Biochemist: Which surface does this antibody Fv cover on its target, an HTH luxR-type domain-containing protein from Micromonosporaceae?

Target: MYFSTSDFERSVLQLMAAGHTDAAIARRHNVGKRTLERQVASLMARVGAPSRLALGAIAAQHKWIDLDRLLKDGQQEGV

Starting binder: VH: QVQLVQSGAEVKKPGSSVKVSCKASGGSFSSYLISWVRQAPGQGLEWMGRIVLYFGTTNYAQKFQGRVTITADKSTSTAYMELSSLRSEDTAVYYCARAGYDPSYGNHNIALDVWGQGTAVTVSS VL: DIQMTQSPSSLSASVGDRVTITCRASQSVDKWLSWYQQKPGKAPKLLIYAADNLESGVPSRFSGSGSGTDFTLTITSLQPEDFATYYCQQIFFLPFTFGQGTKVEIK

Co-folded model of the target and the binder:
Amino acid sequence: MYFSTSDFERSVLQLMAAGHTDAAIARRHNVGKRTLERQVASLMARVGAPSRLALGAIAAQHKWIDLDRLLKDGQQEGV
Amino acid sequence: QVQLVQSGAEVKKPGSSVKVSCKASGGSFSSYLISWVRQAPGQGLEWMGRIVLYFGTTNYAQKFQGRVTITADKSTSTAYMELSSLRSEDTAVYYCARAGYDPSYGNHNIALDVWGQGTAVTVSS
Amino acid sequence: DIQMTQSPSSLSASVGDRVTITCRASQSVDKWLSWYQQKPGKAPKLLIYAADNLESGVPSRFSGSGSGTDFTLTITSLQPEDFATYYCQQIFFLPFTFGQGTKVEIK
Repeated sequence: MYFSTSDFERSVLQLMAAGHTDAAIARRHNVGKRTLERQVASLMARVGAPSRLALGAIAAQHKWIDLDRLLKDGQQEGV
Repeated sequence: QVQLVQSGAEVKKPGSSVKVSCKASGGSFSSYLISWVRQAPGQGLEWMGRIVLYFGTTNYAQKFQGRVTITADKSTSTAYMELSSLRSEDTAVYYCARAGYDPSYGNHNIALDVWGQGTAVTVSS
Repeated sequence: DIQMTQSPSSLSASVGDRVTITCRASQSVDKWLSWYQQKPGKAPKLLIYAADNLESGVPSRFSGSGSGTDFTLTITSLQPEDFATYYCQQIFFLPFTFGQGTKVEIK
């Protein structure tokens, strides 16, 4: 198991990949939006991701997000 | 086993440049984050900057911005650090160190888990 | 930049002693702090990552603790090979700054 991310960070990544806004993600975790932004910036700096898209690619490669769950969540929430 | 082997010691005059190499063996070089850290005689460790090999992007500490250039050659698994406009206070041992994803090493560790042996650079008239 | 301050700057200890070194960050770095050991003339060696995870091959007498701004490295029974300088490093925000070091000497 890799210890480069936390449970909080993986939860945030999953919601980002599902298309939630920073404000919505922050509300779900009961944190301020600035706190969420600081945590995402730190994760990007730590893993060397130059953009959120690059962070998403790294997250998928390391299975920090569940791609099968994204497909199911998209179908349930899609209009 | 991952190893980082650096180029040999250098003696330089003020105003010149130095380019230190850091050759990786073992592991997947293109997945590494290579940092450069220096240590002046009797002093602590100082982070200078890094290159993210996967994306080819660099980040530099503000103190070195404009004087340091970090590059890599994936075909030779070698990273380079070039420091220009050398001064006597640049006399130090320069280390390369990696953090990165390496399944054969058994861990994706973002701390600096493998270090080169260091390269002594002396800047004197 | 996040400043990292180690205490003490140096200490003298005997084989078998319990040694505690602290590291304080100028702002929260969450758990993203590493500890390194350096012996004279050698490259630093990673001991602890993410505040409290022991690197493979490092003896269990080493441990780390803390989060946020205050972190501790503990050696529970100092051995002759542990006389060295110890550095903390935060990897929360760039630049990834080091503490100034703590030299652990025999006696």

Structural biologist: It covers the helix carrying R38, S42 and A45, the G48 to P50 loop, the following helix, and part of the N-terminus. Binder residues take H: or L: for heavy or light chain, and target residues have no prefix. Numbering is sequential along each chain. All structures and outcomes here are computed, not measured.

Biochemist: Trial 1 swaps F to L at position L:93. Is that an improvement?

Structural biologist: Yes, predicted binding improves, and this becomes the current lead. In CDR-L3, phenylalanine rests against R38, A41 and S42, while leucine keeps A41 and S42. L:W32 also loses T5. Leucine may fit the helix more comfortably, but the contacts alone don't explain the gain.

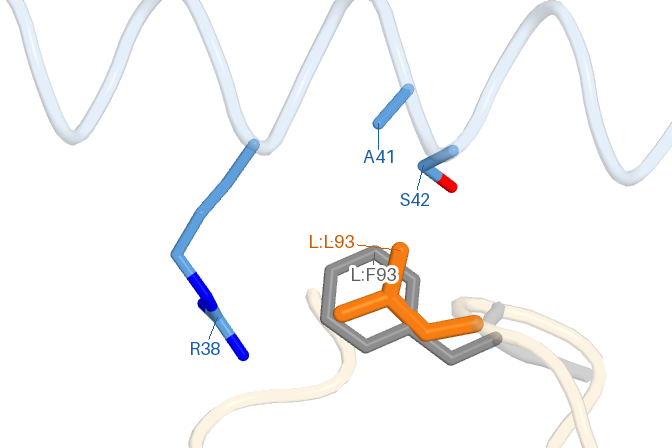
F to L at position L:93 near R38, A41 and S42, with the old side chain gray, the new orange and target residues blue. In every panel, a dashed line is a polar contact in that particular model; only those that persist from model to model count as bonds in the text.

Biochemist: Trial 2 combines S to V at position H:104, N to D at H:107 and I to N at L:91. True or false: it binds about as well as the current lead?

Structural biologist: True, as modelled, so the swaps aren't kept. In CDR-H3, H:104 has no stable contact either way, and H:107 goes from grazing F3 to grazing Y2, F3 and S4. L:91 stays at the fringe of R46.

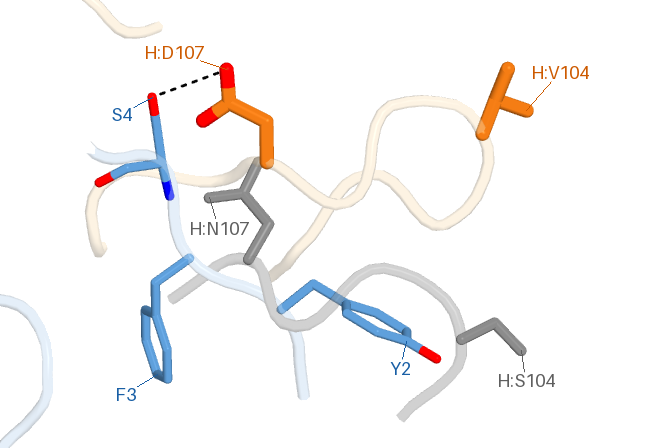
N to D at H:107 and S to V at H:104, with Y2, F3 and S4.

Biochemist: Is trial 3, S to D at position H:104, tolerated without loss of affinity?

Structural biologist: Yes, predicted affinity is essentially unchanged, and the current lead stays. Neither side chain settles against the target, which probably explains why the added charge matters little.

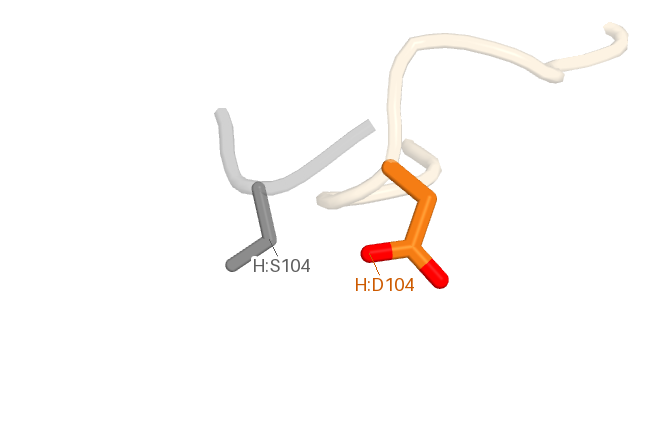
S to D at H:104, with the old binder laid onto the new pose and no target residue close enough to draw.

Biochemist: Will trial 4, L to T at position H:33, let the binder engage more strongly?

Structural biologist: No, about as strongly in the prediction, so it isn't kept. This CDR-H1 leucine only brushes R46, V47 and G48. Threonine gives up those light contacts, while H:Y54 comes to rest on I58.

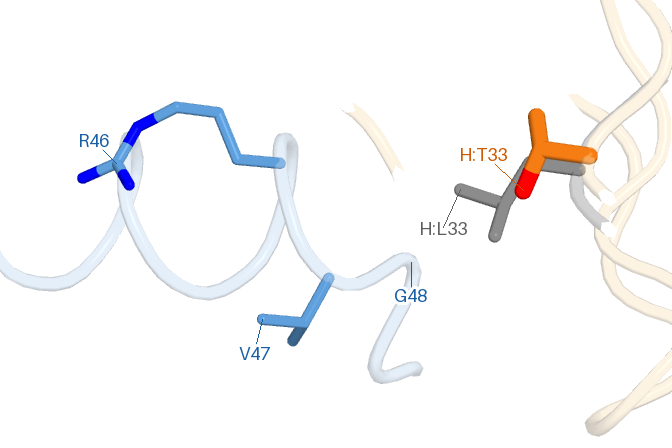
L to T at H:33, with R46, V47 and G48.

Biochemist: Would trial 5, G to Q at position H:106, be preferred over the current lead?

Structural biologist: No, neither is predicted to bind better. This CDR-H3 position trades a glancing contact with H62 for equally faint ones with Y2 and F3.

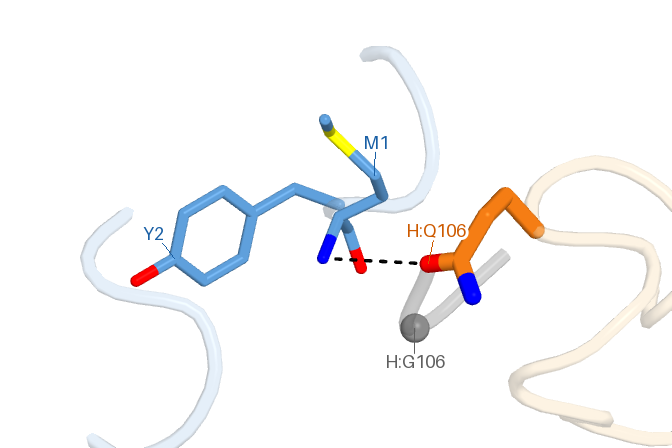
G to Q at H:106, with M1 and Y2, and the old binder laid onto the new pose.

Biochemist: Trial 6 makes Y to W at position H:101, F to H at L:92 and F to A at L:96. An improvement?

Structural biologist: No, a large predicted step backward. H:101 still leans on H62. Histidine at L:92 keeps the backbone hydrogen bond to S42 and adds a side-chain bond, but loses the packing against R38 and Q39. Alanine at L:96 no longer reaches A45, and H:101 aside, the changes all thin CDR-L3's cover of the helix, with L:L93 losing A41 too. That may be the cost, though no swap is isolated.

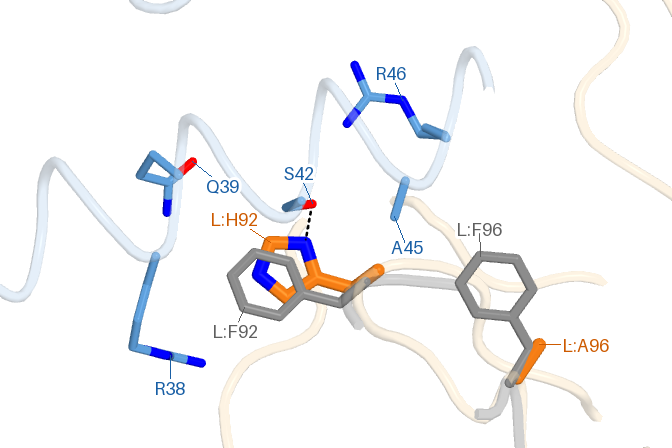
F to H at L:92 and F to A at L:96, with R38, Q39, S42, A45 and R46.

Biochemist: Trial 7 has Y to R at position H:101, I to V at L:91 and F to N at L:92. True or false: it matches the current lead?

Structural biologist: False, it is predicted to bind worse. Arginine leaves H62 and merely skims M1 and Y2, while L:91 still grazes R46. Asparagine hydrogen-bonds to S42 but lacks phenylalanine's packing. H:N109 gains F3, apparently too little to offset the missing rings.

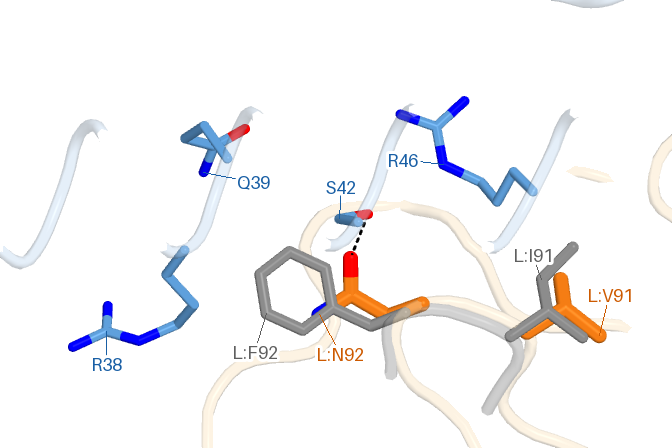
F to N at L:92 and I to V at L:91, with R38, Q39, S42 and R46.

Biochemist: Is trial 8 tolerated, with F to Q at position H:55, W to S at L:32 and L to Y at L:93?

Structural biologist: No, predicted affinity falls sharply. In the current lead, H:F55 of CDR-H2 nestles among G48, A49, P50, A54 and I58, L:W32 of CDR-L1 lies against R46, and L:L93 meets A41 and S42. The variant can't be placed reliably, so blaming lost nonpolar packing is only an inference.

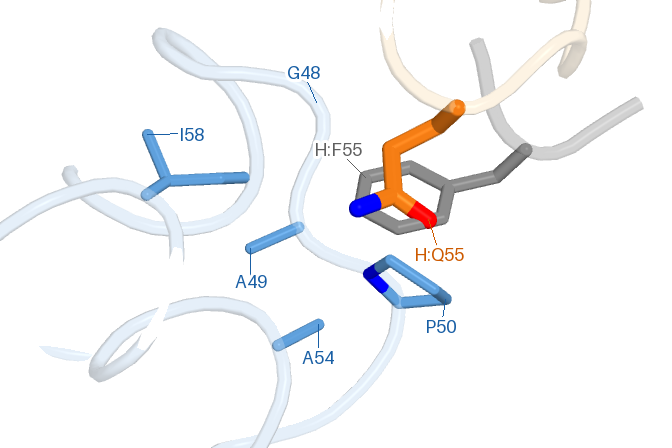
F to Q at H:55, with G48, A49, P50, A54 and I58.

Biochemist: Trial 9 brings L to G at position H:33, F to W at H:55 and T to D at H:57. Will it engage more strongly?

Structural biologist: No, less strongly, as computed. Glycine drops leucine's faint contacts. Tryptophan retains P50, A54 and I58 and hydrogen-bonds to the G48 backbone, but loses packing against G48 and A49. Aspartate scarcely reaches P50, where threonine sits snugly. The fit around this loop may be looser.

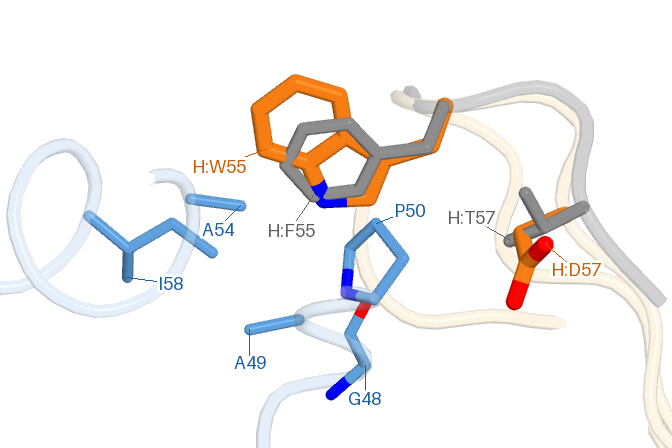
F to W at H:55 and T to D at H:57, with G48, A49, P50, A54 and I58.

Biochemist: Would trial 10, R to K at position H:50, be preferred?

Structural biologist: No, the current lead is predicted to bind far better. This CDR-H2 arginine hydrogen-bonds to the A45 backbone, whereas lysine only brushes A45 and G48. Both are positive, so this lone swap suggests that arginine's reach and hydrogen-bonding geometry are what matter.

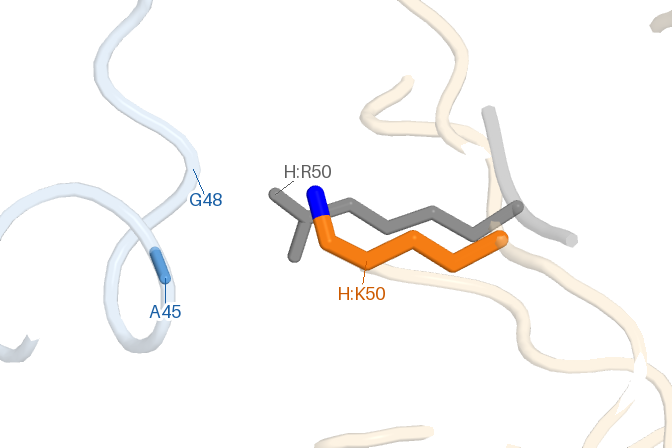
R to K at H:50, with A45 and G48.

Biochemist: Is trial 11 an improvement, with L to K at position H:33, G to Y at H:106 and F to L at L:92?

Structural biologist: No, predicted binding is much worse. The original H:33 and H:106 touch the target lightly, while L:F92 covers R38, Q39 and S42. With no trustworthy arrangement for the variant, contacts can't identify the cause.

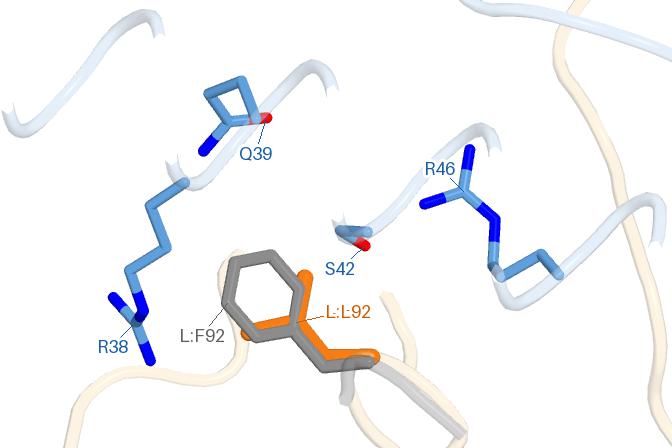
F to L at L:92, with R38, Q39, S42 and R46.

Biochemist: Trial 12 makes F to K at position H:55, Y to R at H:105 and N to I at H:109. True or false: binding stays about equal?

Structural biologist: False, it is computed to be far worse. Lysine at H:55 loses hold of the whole patch that phenylalanine covers. H:105 remains free of the target and H:109 still grazes S4. I suspect that a charged side chain suits that nonpolar patch poorly, though the swaps aren't separated.

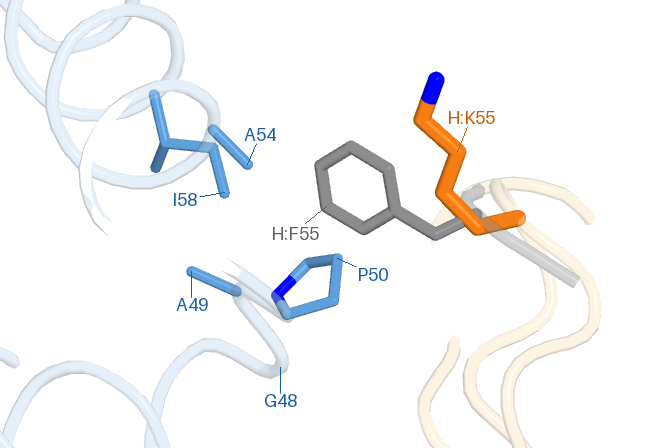
F to K at H:55, with G48, A49, P50, A54 and I58.

Biochemist: Is trial 13 tolerated, with F to V at position H:55, Y to W at H:105 and Q to R at L:27?

Structural biologist: No, predicted affinity drops. Of phenylalanine's partners, the smaller valine keeps only P50. L:27 exchanges a hydrogen bond to R38 for a positive charge beside it, which is probably repulsive. The binder shifts, with H:W105 meeting W64 and H:Y54 bonding to the V47 backbone, but these gains apparently don't compensate.

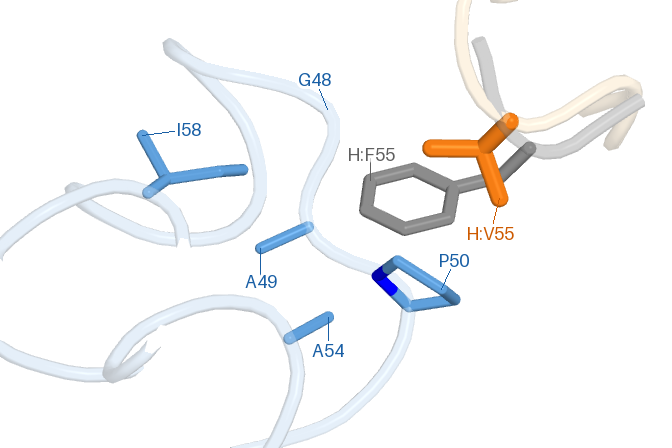
F to V at H:55, with G48, A49, P50, A54 and I58.

Biochemist: Trial 14 has L to K at position H:33, G to D at H:56 and I to S at H:110. Will it engage more strongly?

Structural biologist: Yes, more strongly in the prediction, and all three swaps enter the current lead. H:33 still brushes R46, V47 and G48, and H:56 has no lasting contact either way. Isoleucine at H:110 has none in the previous lead, but serine hydrogen-bonds to the R46 backbone. H:Y54 also gains I58, and the H:P103 backbone bonds to H62. These additions plausibly help, but no single swap can take the credit.

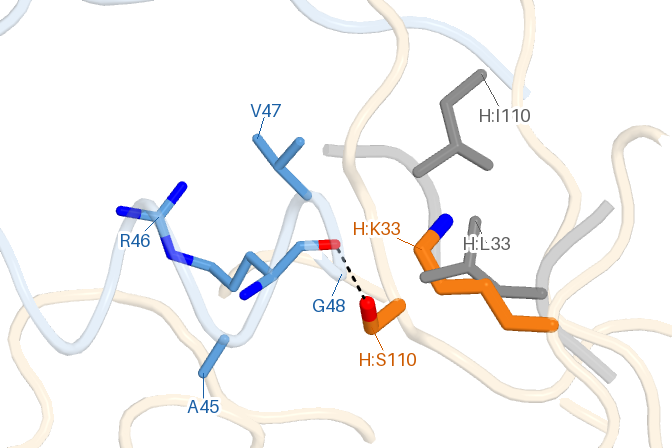
L to K at H:33 and I to S at H:110, with A45, R46, V47 and G48.

Biochemist: Would trial 15 be preferred, with G to H at position H:106, F to L at L:92 and F to Y at L:96?

Structural biologist: No, the current lead is expected to bind far better. H:106 loses its faint touch on W64. Leucine holds S42 but releases R38 and Q39, and tyrosine replaces packing against A45 with a hydrogen bond to its backbone. The H:S110 bond to R46 also disappears. Reduced packing on the helix may again contribute.

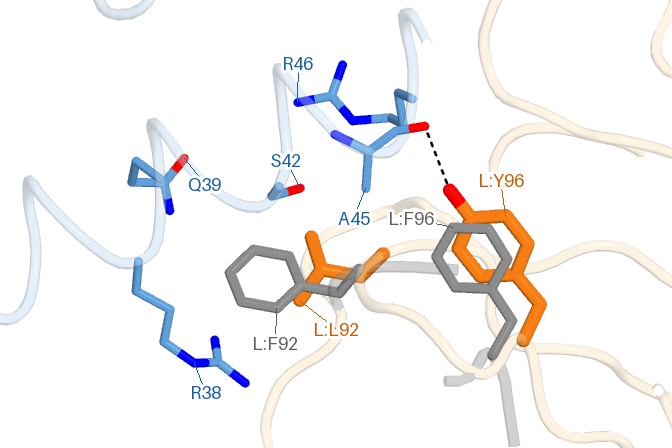
F to L at L:92 and F to Y at L:96, with R38, Q39, S42, A45 and R46.

Biochemist: Trial 16 combines Y to T at position H:105, N to D at H:109 and S to K at H:110. An improvement?

Structural biologist: No, predicted binding is on par, so it isn't kept. H:105 leaves Y2 to graze W64, H:109 begins to graze R46, and the hydrogen bonds from H:110 and H:P103 vanish. Meanwhile H:Y54 bonds to the V47 backbone and L:I91 settles against R46, perhaps compensating. Serine at H:110 therefore looks replaceable.

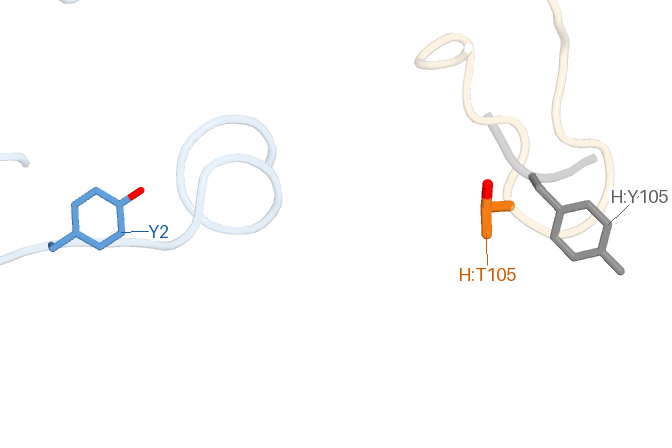
Y to T at H:105, with Y2.

Biochemist: Trial 17 is N to S at position H:109. True or false: it binds about like the current lead?

Structural biologist: True, by prediction, and the current lead stands. Neither small polar side chain makes a persistent contact with the target.

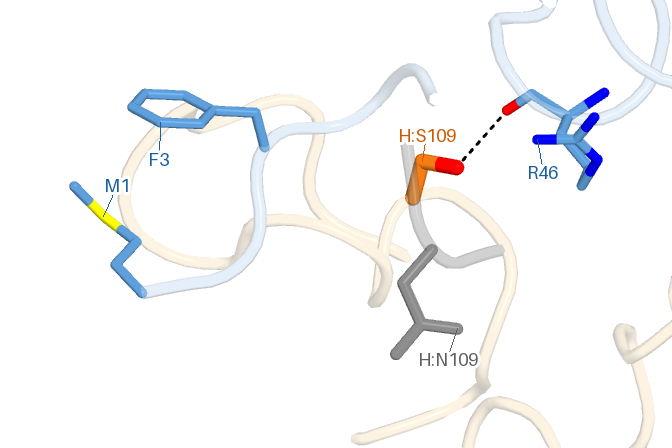
N to S at H:109, with M1, F3 and R46.

Biochemist: Is trial 18 tolerated, with F to Y at position H:55, H to I at H:108 and D to Y at L:30?

Structural biologist: No, the predicted loss of affinity is large. Beforehand, H:F55 fills its nonpolar patch, H:H108 skims R46 and V47, and L:D30 skims Q39. The variant has no dependable placement, so an awkwardly buried hydroxyl at H:55 is only a guess.

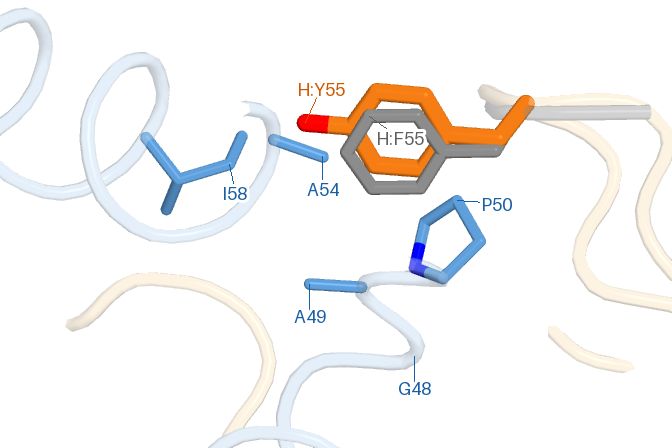
F to Y at H:55, with G48, A49, P50, A54 and I58, and the variant laid onto the earlier design's pose.

Biochemist: Which design comes out best overall?

Structural biologist: The one from trial 14, carrying F to L at L:93, L to K at H:33, G to D at H:56 and I to S at H:110. It is predicted to bind far better than the start, with a confidently modelled interface.

Final binder: VH: QVQLVQSGAEVKKPGSSVKVSCKASGGSFSSYKISWVRQAPGQGLEWMGRIVLYFDTTNYAQKFQGRVTITADKSTSTAYMELSSLRSEDTAVYYCARAGYDPSYGNHNSALDVWGQGTAVTVSS VL: DIQMTQSPSSLSASVGDRVTITCRASQSVDKWLSWYQQKPGKAPKLLIYAADNLESGVPSRFSGSGSGTDFTLTITSLQPEDFATYYCQQIFLLPFTFGQGTKVEIK

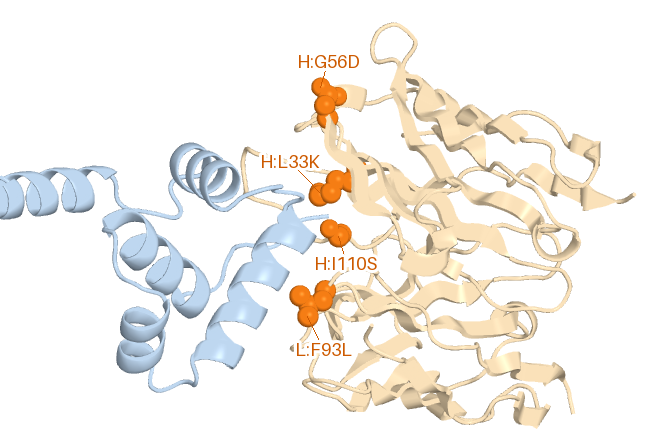
The whole final complex, with the target pale blue, the binder pale orange and side chains that differ from the start as orange spheres.

Biochemist: So what does this target want from a binder?

Structural biologist: The predictions favor arginine at H:50 to reach the A45 backbone, where even lysine falls well short. They also favor phenylalanine at H:55 on the nonpolar patch around P50, A54 and I58, at L:92 across R38, Q39 and S42, and at L:96 against A45. Every variant replacing one of those rings fares worse, although each carries other swaps too.

Around that core, leucine is preferred to phenylalanine at L:93, and lysine at H:33, aspartate at H:56 and serine at H:110 are favored as a set. Single swaps at the loosely engaged H:104, H:106 and H:109 change little. The predictions argue against shortening H:R50, against making the core rings smaller, bulkier or more polar, even for an extra hydrogen bond, and, more tentatively, against putting a positive charge at L:27 beside R38.